The target was a CsoR family transcriptional regulator from the Terrabacteria group.

Target sequence: MQNCTNCHDCSRKKQRTEEEKKKITKRLNIIEGQIKGIRQMIDNERYCADILIQISAIDKSLKSLGTELLKEHLSSCVVEDIKNDKLEVIDEVVALFERMNR

Starting binder sequence: QIQEAIKKFKKLIARLLEIMQSEDEEFDEDEEVIFKLMMKLLKMLLKKAGISDEDFIKEAEEKMERIKAQ

This is the structural model for those sequences.
């Protein structure tokens, strides 16, 4: 649930400025366009190798977005948790890294 | 507690370097940024523990430079 009325649950949110949201949304819009492009290639019966190249490009776009969010997380939330001796964040970072690099 | 966190984070950094070394594609600048952030976090942890590990830091940074030179 996005709506948090209790402060103890708000630690699971990341507040972003409208500018930050706009940057992420712009990247998501590009990825949506790439997916729509694949749908058109299917409808136009394009050669499978051409479609696979486009799928590979989408994979790279999503990985790039994920890496950017990880950079943001490491430089903000993780730094703050370490400063406050909340060292459980290290286990979280390890688990996230493993998920992203399986 | 802090020492265990340092140990886990050193293993994480070593694994990142291993992944970057094994990649067939061109050097990924985003992974270098992640490496630098992880090194900064390690240095913060070492400072809080009141210890140093200059050998690990030097070796990790040298391995990153070798990966970049490929």
């Amino acid at each position: 649930m996005q709506n948090c009325t209790n402060c103890h649950d708000c630690s699971r949110k990341k507040q972003r400025t409208e500018e930050e949201k706009k940057k992420i949304t712009k990247r998501l819009n590009i990825i949506e366009g790439q997916i729509k492009g694949i749908r058109q290639m299917i409808d136009n019966e394009r050669y499978c190798a051409d479609i696979l190249i486009q799928i590979s490009a989408i994979d790279k776009s999503l990985k790039s977005l994920g890496t950017e969010l990880l950079k943001e997380h490491l430089s903000s939330c993780v730094v703050e948790d370490i400063k406050n001796d909340k060292l459980e964040v290290i286990d979280e970072v390890v688990a996230l890294f493993e998920r992203m690099n399986r | 507690q802090i020492q265990e966190a340092i140990k886990k984070f050193k293993k994480l950094i070593a694994r990142l370097l291993e992944i970057m070394q094994s990649e067939d594609e061109e050097f990924d600048e985003d992974e270098e940024v992640i490496f630098k952030l992880m090194m900064k976090l390690l240095k913060m942890l070492l400072k809080k523990a009141g210890i140093s590990d200059e050998d690990f830091i030097k070796e990790a940074e040298e391995k990153m430079e070798r990966i970049k030179a490929q």

All structures and effects on binding came from computational prediction, not from measurement.

The first mutant was A5→I/L12→Y/L37→P. In the binder's first helix, A5 had touched target L87 and I90, and L12 had touched V94 and F97; L37, in the second helix, had lain against target K71, L74 and S75. Predicted affinity fell sharply, and the starting sequence remained the working design. I5 kept the same partners and Y12 added a hydrogen bond to target E98, but P37 reached only L74. Proline probably distorted the helix, although its effect was not isolated.

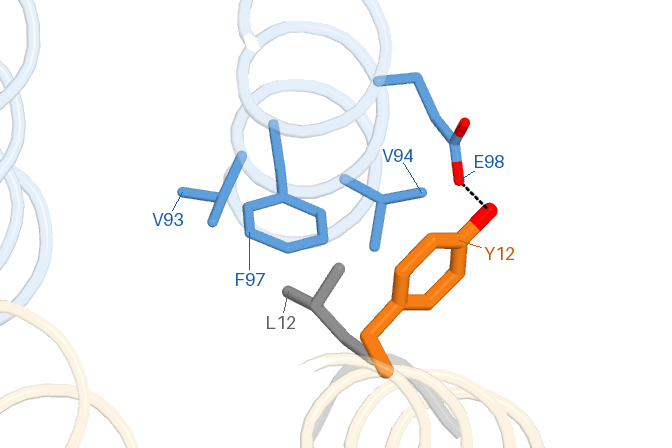
L12→Y beside target V94, F97 and E98, with the old side chain gray, the new one orange and target residues blue. Throughout, dashed lines are the polar contacts of just the one model drawn; the text follows the consensus of the predictions, so the two can differ.

In F9→K/E31→W, the first-helix F9 had rested on target I90, while the second-helix E31 had only grazed target K63. Predicted affinity dropped steeply. The complex could not be modelled reliably, so the new contacts were unknown. A charged lysine facing a hydrophobic surface was a plausible cause, as was crowding by tryptophan.

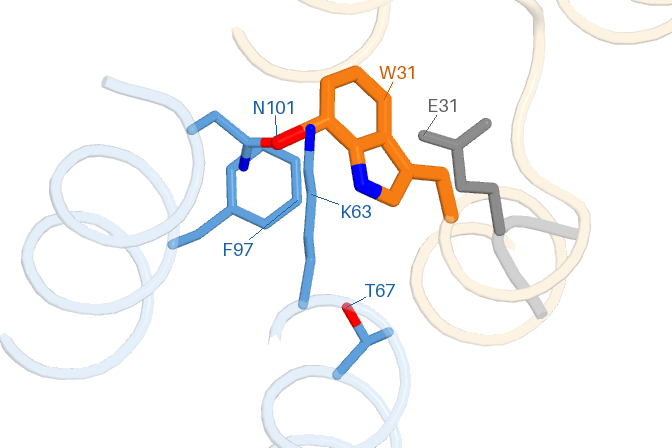
E31→W with target K63, T67, F97 and N101.

I34→L/L37→A altered the second helix, where I34 had contacted target T67, L70, K71 and L74, and L37 had contacted K71, L74 and S75. Predicted affinity rose, and this mutant became the working design. L34 kept all its partners except L74, which binder M38 picked up, and A37 made little contact. Binder D28 gained a hydrogen bond to target S64, and binder D30 switched its salt bridge from target K71 to R27. The changed side chains may have let the helix settle more favorably.

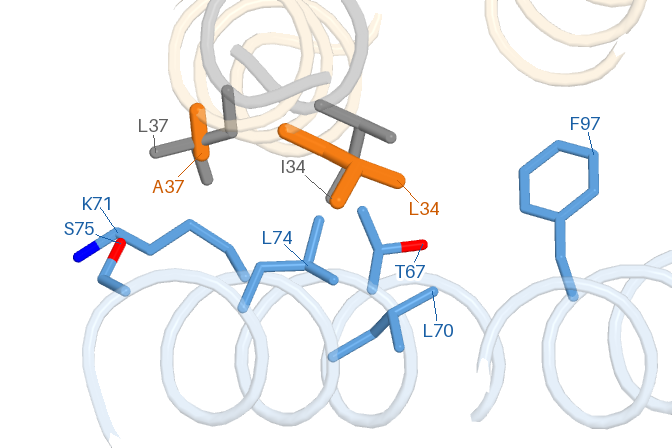
I34→L/L37→A with target T67, L70, K71, L74 and S75.

A5→G/R15→A/E25→F replaced two first-helix residues, which had touched target I90 and F97 respectively, and a loop glutamate that had formed a salt bridge with target K60. The result was a large fall in predicted affinity. G5 and A15 scarcely reached their partners, and F25 found no lasting contact. The lost charge pair, thinner packing and glycine's tendency to loosen helices could all have contributed.

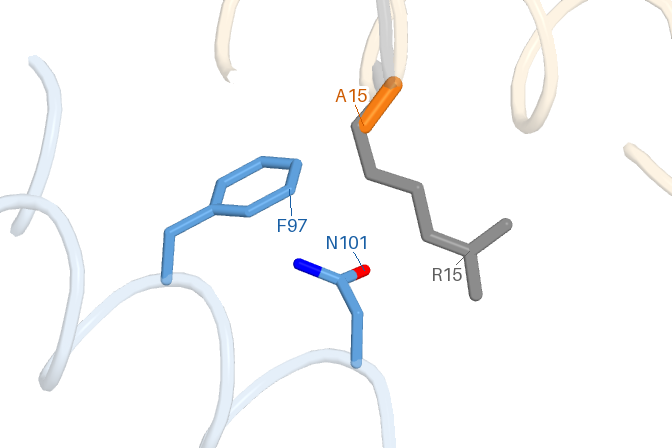
R15→A with target F97 and N101.

E25→Q/L41→Y/L45→F changed the same partner of target K60 and two second-helix leucines: L41 had met target V78, V79 and I82, and L45 had met I82. Predicted affinity fell. Q25 still touched K60 but without the salt bridge, Y41 lay against L74, S75 and V79, and F45 added I90. Binder I2 and A5 lost their contacts with target L87 and I90, suggesting that the aromatic rings had displaced the start of the first helix.

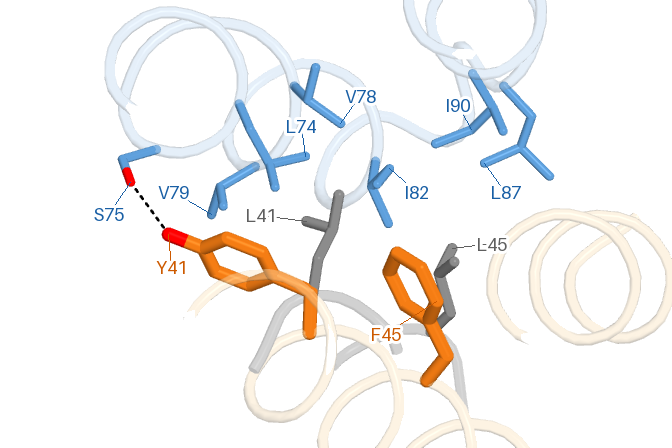
L41→Y/L45→F with target L74, S75, V79, I82 and I90.

In V33→F/L34→F, both positions lay in the second helix, V33 against target K71 and L34 against T67, L70 and K71. Predicted affinity declined markedly. The rings retained these partners and F34 added L74, but the binder lost its D28 hydrogen bond to S64, its D30 salt bridge to R27 and its M38 contact with F97. The added bulk probably shifted the helix.

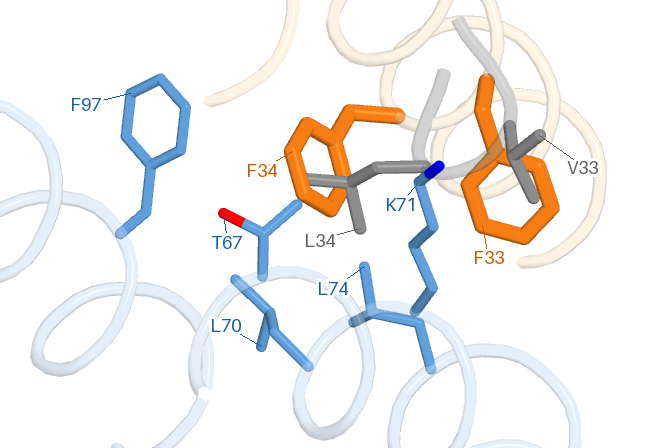
V33→F/L34→F with target T67, L70, K71, L74 and F97.

E25→F/L34→F again replaced the loop residue paired with target K60 and the leucine beside target T67, L70 and K71. There was a steep drop in predicted affinity. F25 made no persistent contact, although binder E26 took over the salt bridge, and F34 extended to target L74 and F97. Binder D28, D30 and M38 each lost a contact, so a ring at position 34 may have gained packing at its neighbors' expense.

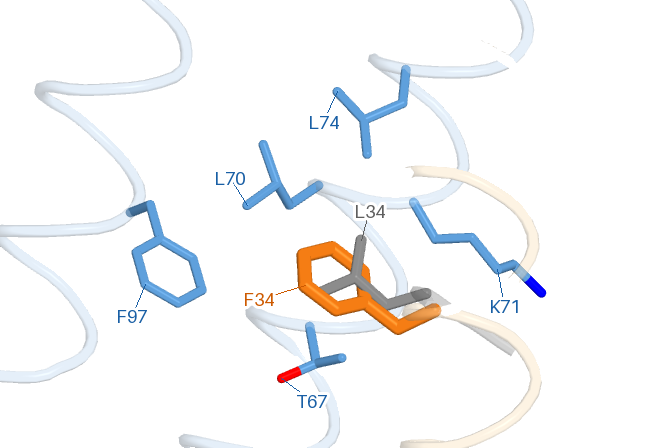
L34→F with target T67, L70, K71, L74 and F97.

E26→P/L41→V/M44→L combined a loop position that had no regular target partner with two second-helix positions. L41 had touched target V78, V79 and I82, and M44 had touched V79, I82 and K83. Predicted affinity rose, making this the new working design. P26 stayed off the target, V41 contacted L74 and V78, and L44 kept V79 and I82. Binder F9 and A37 now packed against target L74, and D30 replaced D28 in bonding to S64. Compact side chains may have allowed a closer fit and proline may have stiffened the loop, but their contributions were not separated.

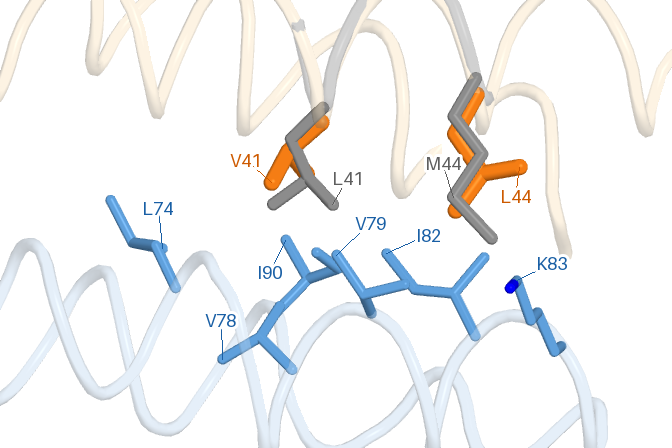
L41→V/M44→L with target L74, V78, V79, I82 and K83.

In R15→Q/V33→A/I51→Q, R15 had leaned on target F97 and V33 on target K71, while the loop residue I51 had no consistent partner. Predicted affinity was essentially unchanged, and the working design was kept. Q15 only brushed F97 and E98, A33 still met K71, and Q51 stayed clear of the target. The arginine's packing appeared dispensable.

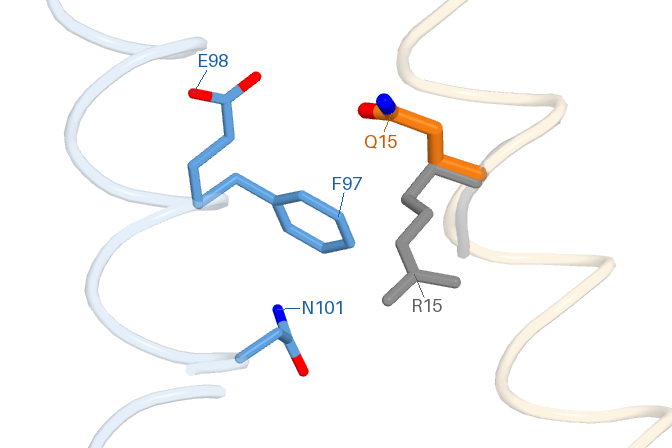
R15→Q with target F97, E98 and N101.

R15→Q/S22→A paired the same change beside target F97 with one at a first-helix serine outside the interface. Predicted affinity held level. Q15 again skimmed F97 and E98, and A22 gained no partner. Binder L12, L16 and I19 presumably covered F97 well enough.

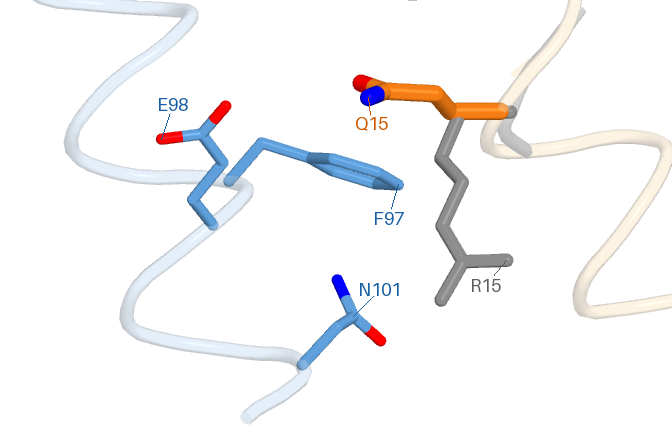
R15→Q near target F97, E98 and N101.

R15→Q/V33→A shortened the side chains that had touched target F97 and K71. No appreciable change in predicted affinity followed. Q15 made marginal contacts and A33 preserved the one with K71, suggesting that a methyl group was sufficient there.

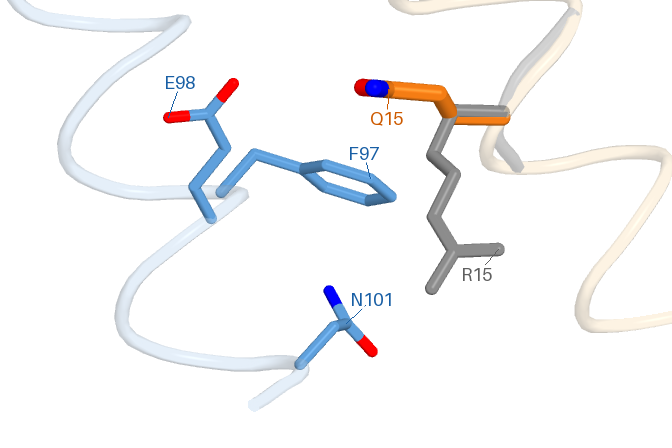
R15→Q alongside target F97, E98 and N101.

V33→A/E59→Q changed the valine against target K71 and a third-helix glutamate with no stable target contact. Predicted affinity stayed about the same. A33 held K71 and Q59 remained outside the interface. Binder L34 gained target F97 while binder K48 lost its packing against D85, apparently minor adjustments.

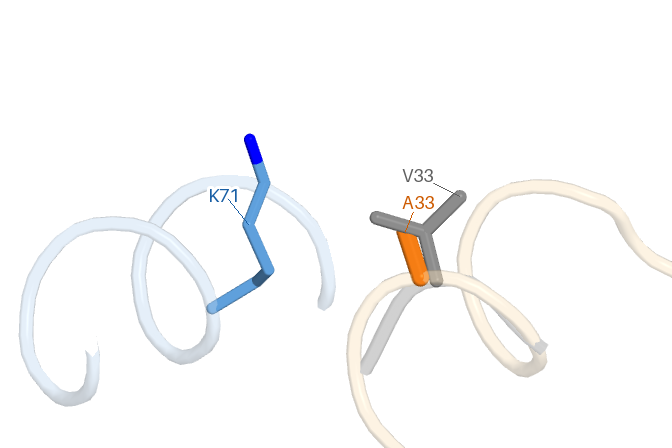
V33→A with target K71.

In E31→A/D55→E, E31 had lightly touched target K63 and T67, and D55, in the third helix, had no steady partner. The mutant matched the working design in predicted affinity. A31 just reached T67 and E55 made no lasting contact, consistent with both positions being peripheral.

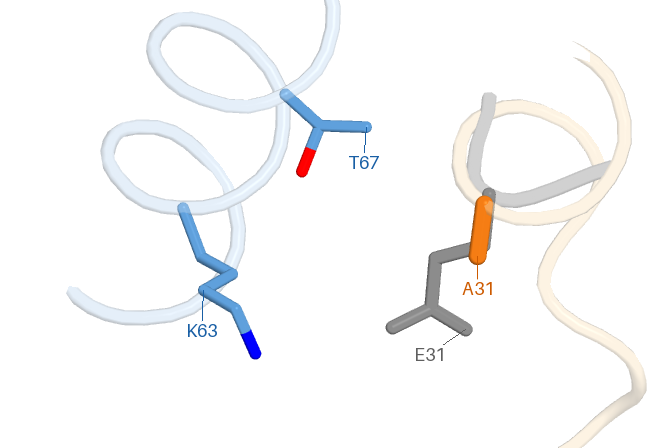
E31→A with target K63 and T67.

R15→M/A37→R/K48→G replaced the binder's contacts with target F97 and L74, along with a second-helix lysine that had touched target I82 and formed a salt bridge with D85. Predicted affinity fell. M15 lay against F97 and E98, and R37 formed hydrogen bonds to S75 and the K71 backbone, but G48 lost both partners. Binder F9 also left L74, and D30 left S64 and T67. The new bonds probably could not offset the missing salt bridge and the bulk at position 37.

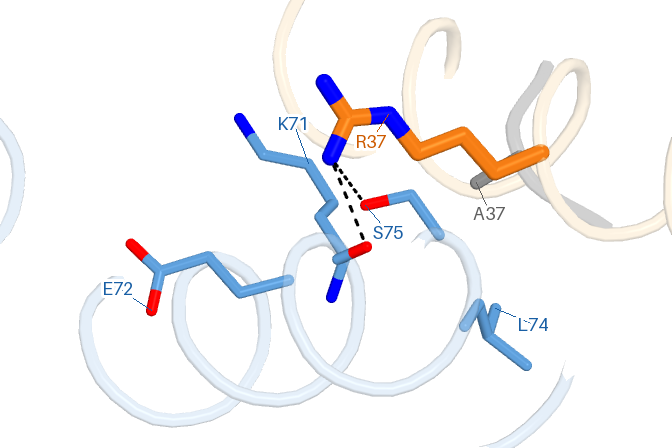
A37→R with target K71, E72, L74 and S75.

In Q1→I/F9→L/L34→M, the terminal Q1 had grazed target L87, F9 had contacted L74 and I90, and L34 had contacted T67, L70 and K71. Predicted affinity fell substantially. I1 remained marginal, L9 lost L74 and hardly reached I90, and M34 exchanged K71 for F97. Leucine may have been too small to fill the space left by F9, though the flexible methionine could also have been responsible.

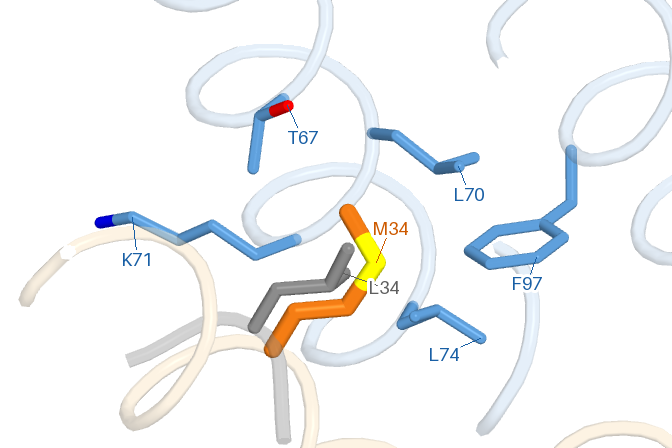
L34→M with target T67, L70, K71, L74 and F97.

E18→A/E31→A removed a first-helix glutamate with no regular target contact and the one skirting target K63 and T67. Predicted affinity showed no real change. A18 had no partner and A31 touched T67 only faintly, so neither charge seemed to matter.

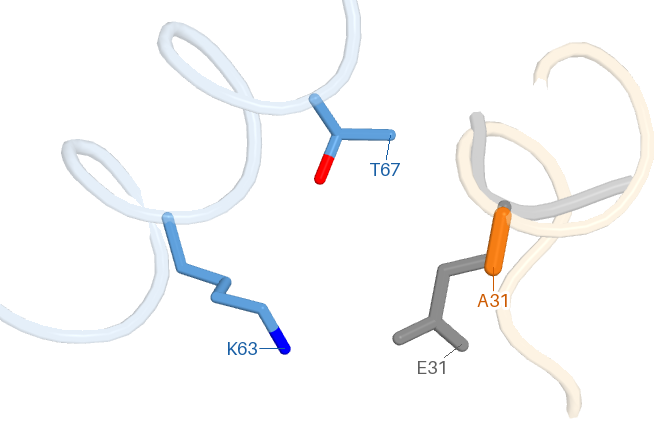
E31→A near target K63 and T67.

The best design overall carried E26→P/I34→L/L37→A/L41→V/M44→L. Its predicted affinity exceeded that of the starting binder, and its interface was modelled with confidence.

Final binder sequence: QIQEAIKKFKKLIARLLEIMQSEDEPFDEDEEVLFKAMMKVLKLLLKKAGISDEDFIKEAEEKMERIKAQ

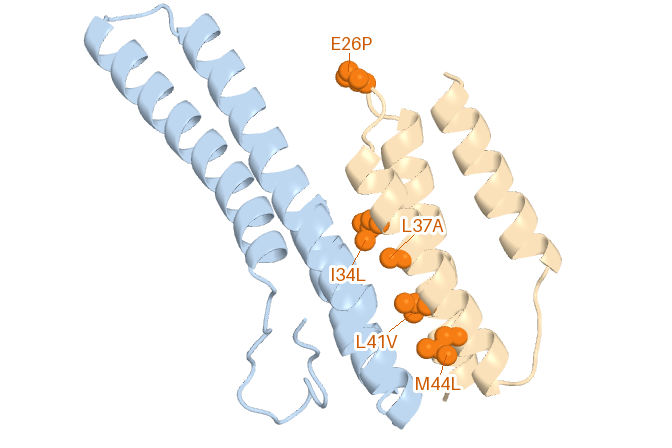
The final complex, with the target pale blue, the binder pale orange and side chains that differ from the start as orange spheres.

For this target, the predictions favored two helices covering a hydrophobic surface, with charge pairs at its edges. In the first helix, binder I2 and A5 met target L87 and I90, aromatic F9 spanned L74 and I90, and L12, L16 and I19 gathered around F97. The second helix fared best with modest aliphatic side chains: L34 against target T67, L70 and K71, A37 and V41 against L74, and L44 and L45 against I82, with M38 reaching F97. Acidic binder residues at 25 and 30 paired with target K60 and R27, and lysines at 8 and 48 with D91 and D85.

The predictions tolerated glutamine at binder position 15, alanine at 31 and 33, and the changes tried at 18, 22, 51, 55 and 59. They disfavored mutants that replaced F9, removed the charge at 25 or 48, put glycine or proline in the contacting helices, or introduced aromatic rings along the second helix or arginine at 37. Because every mutant combined mutations, these preferences for individual positions remained inferences.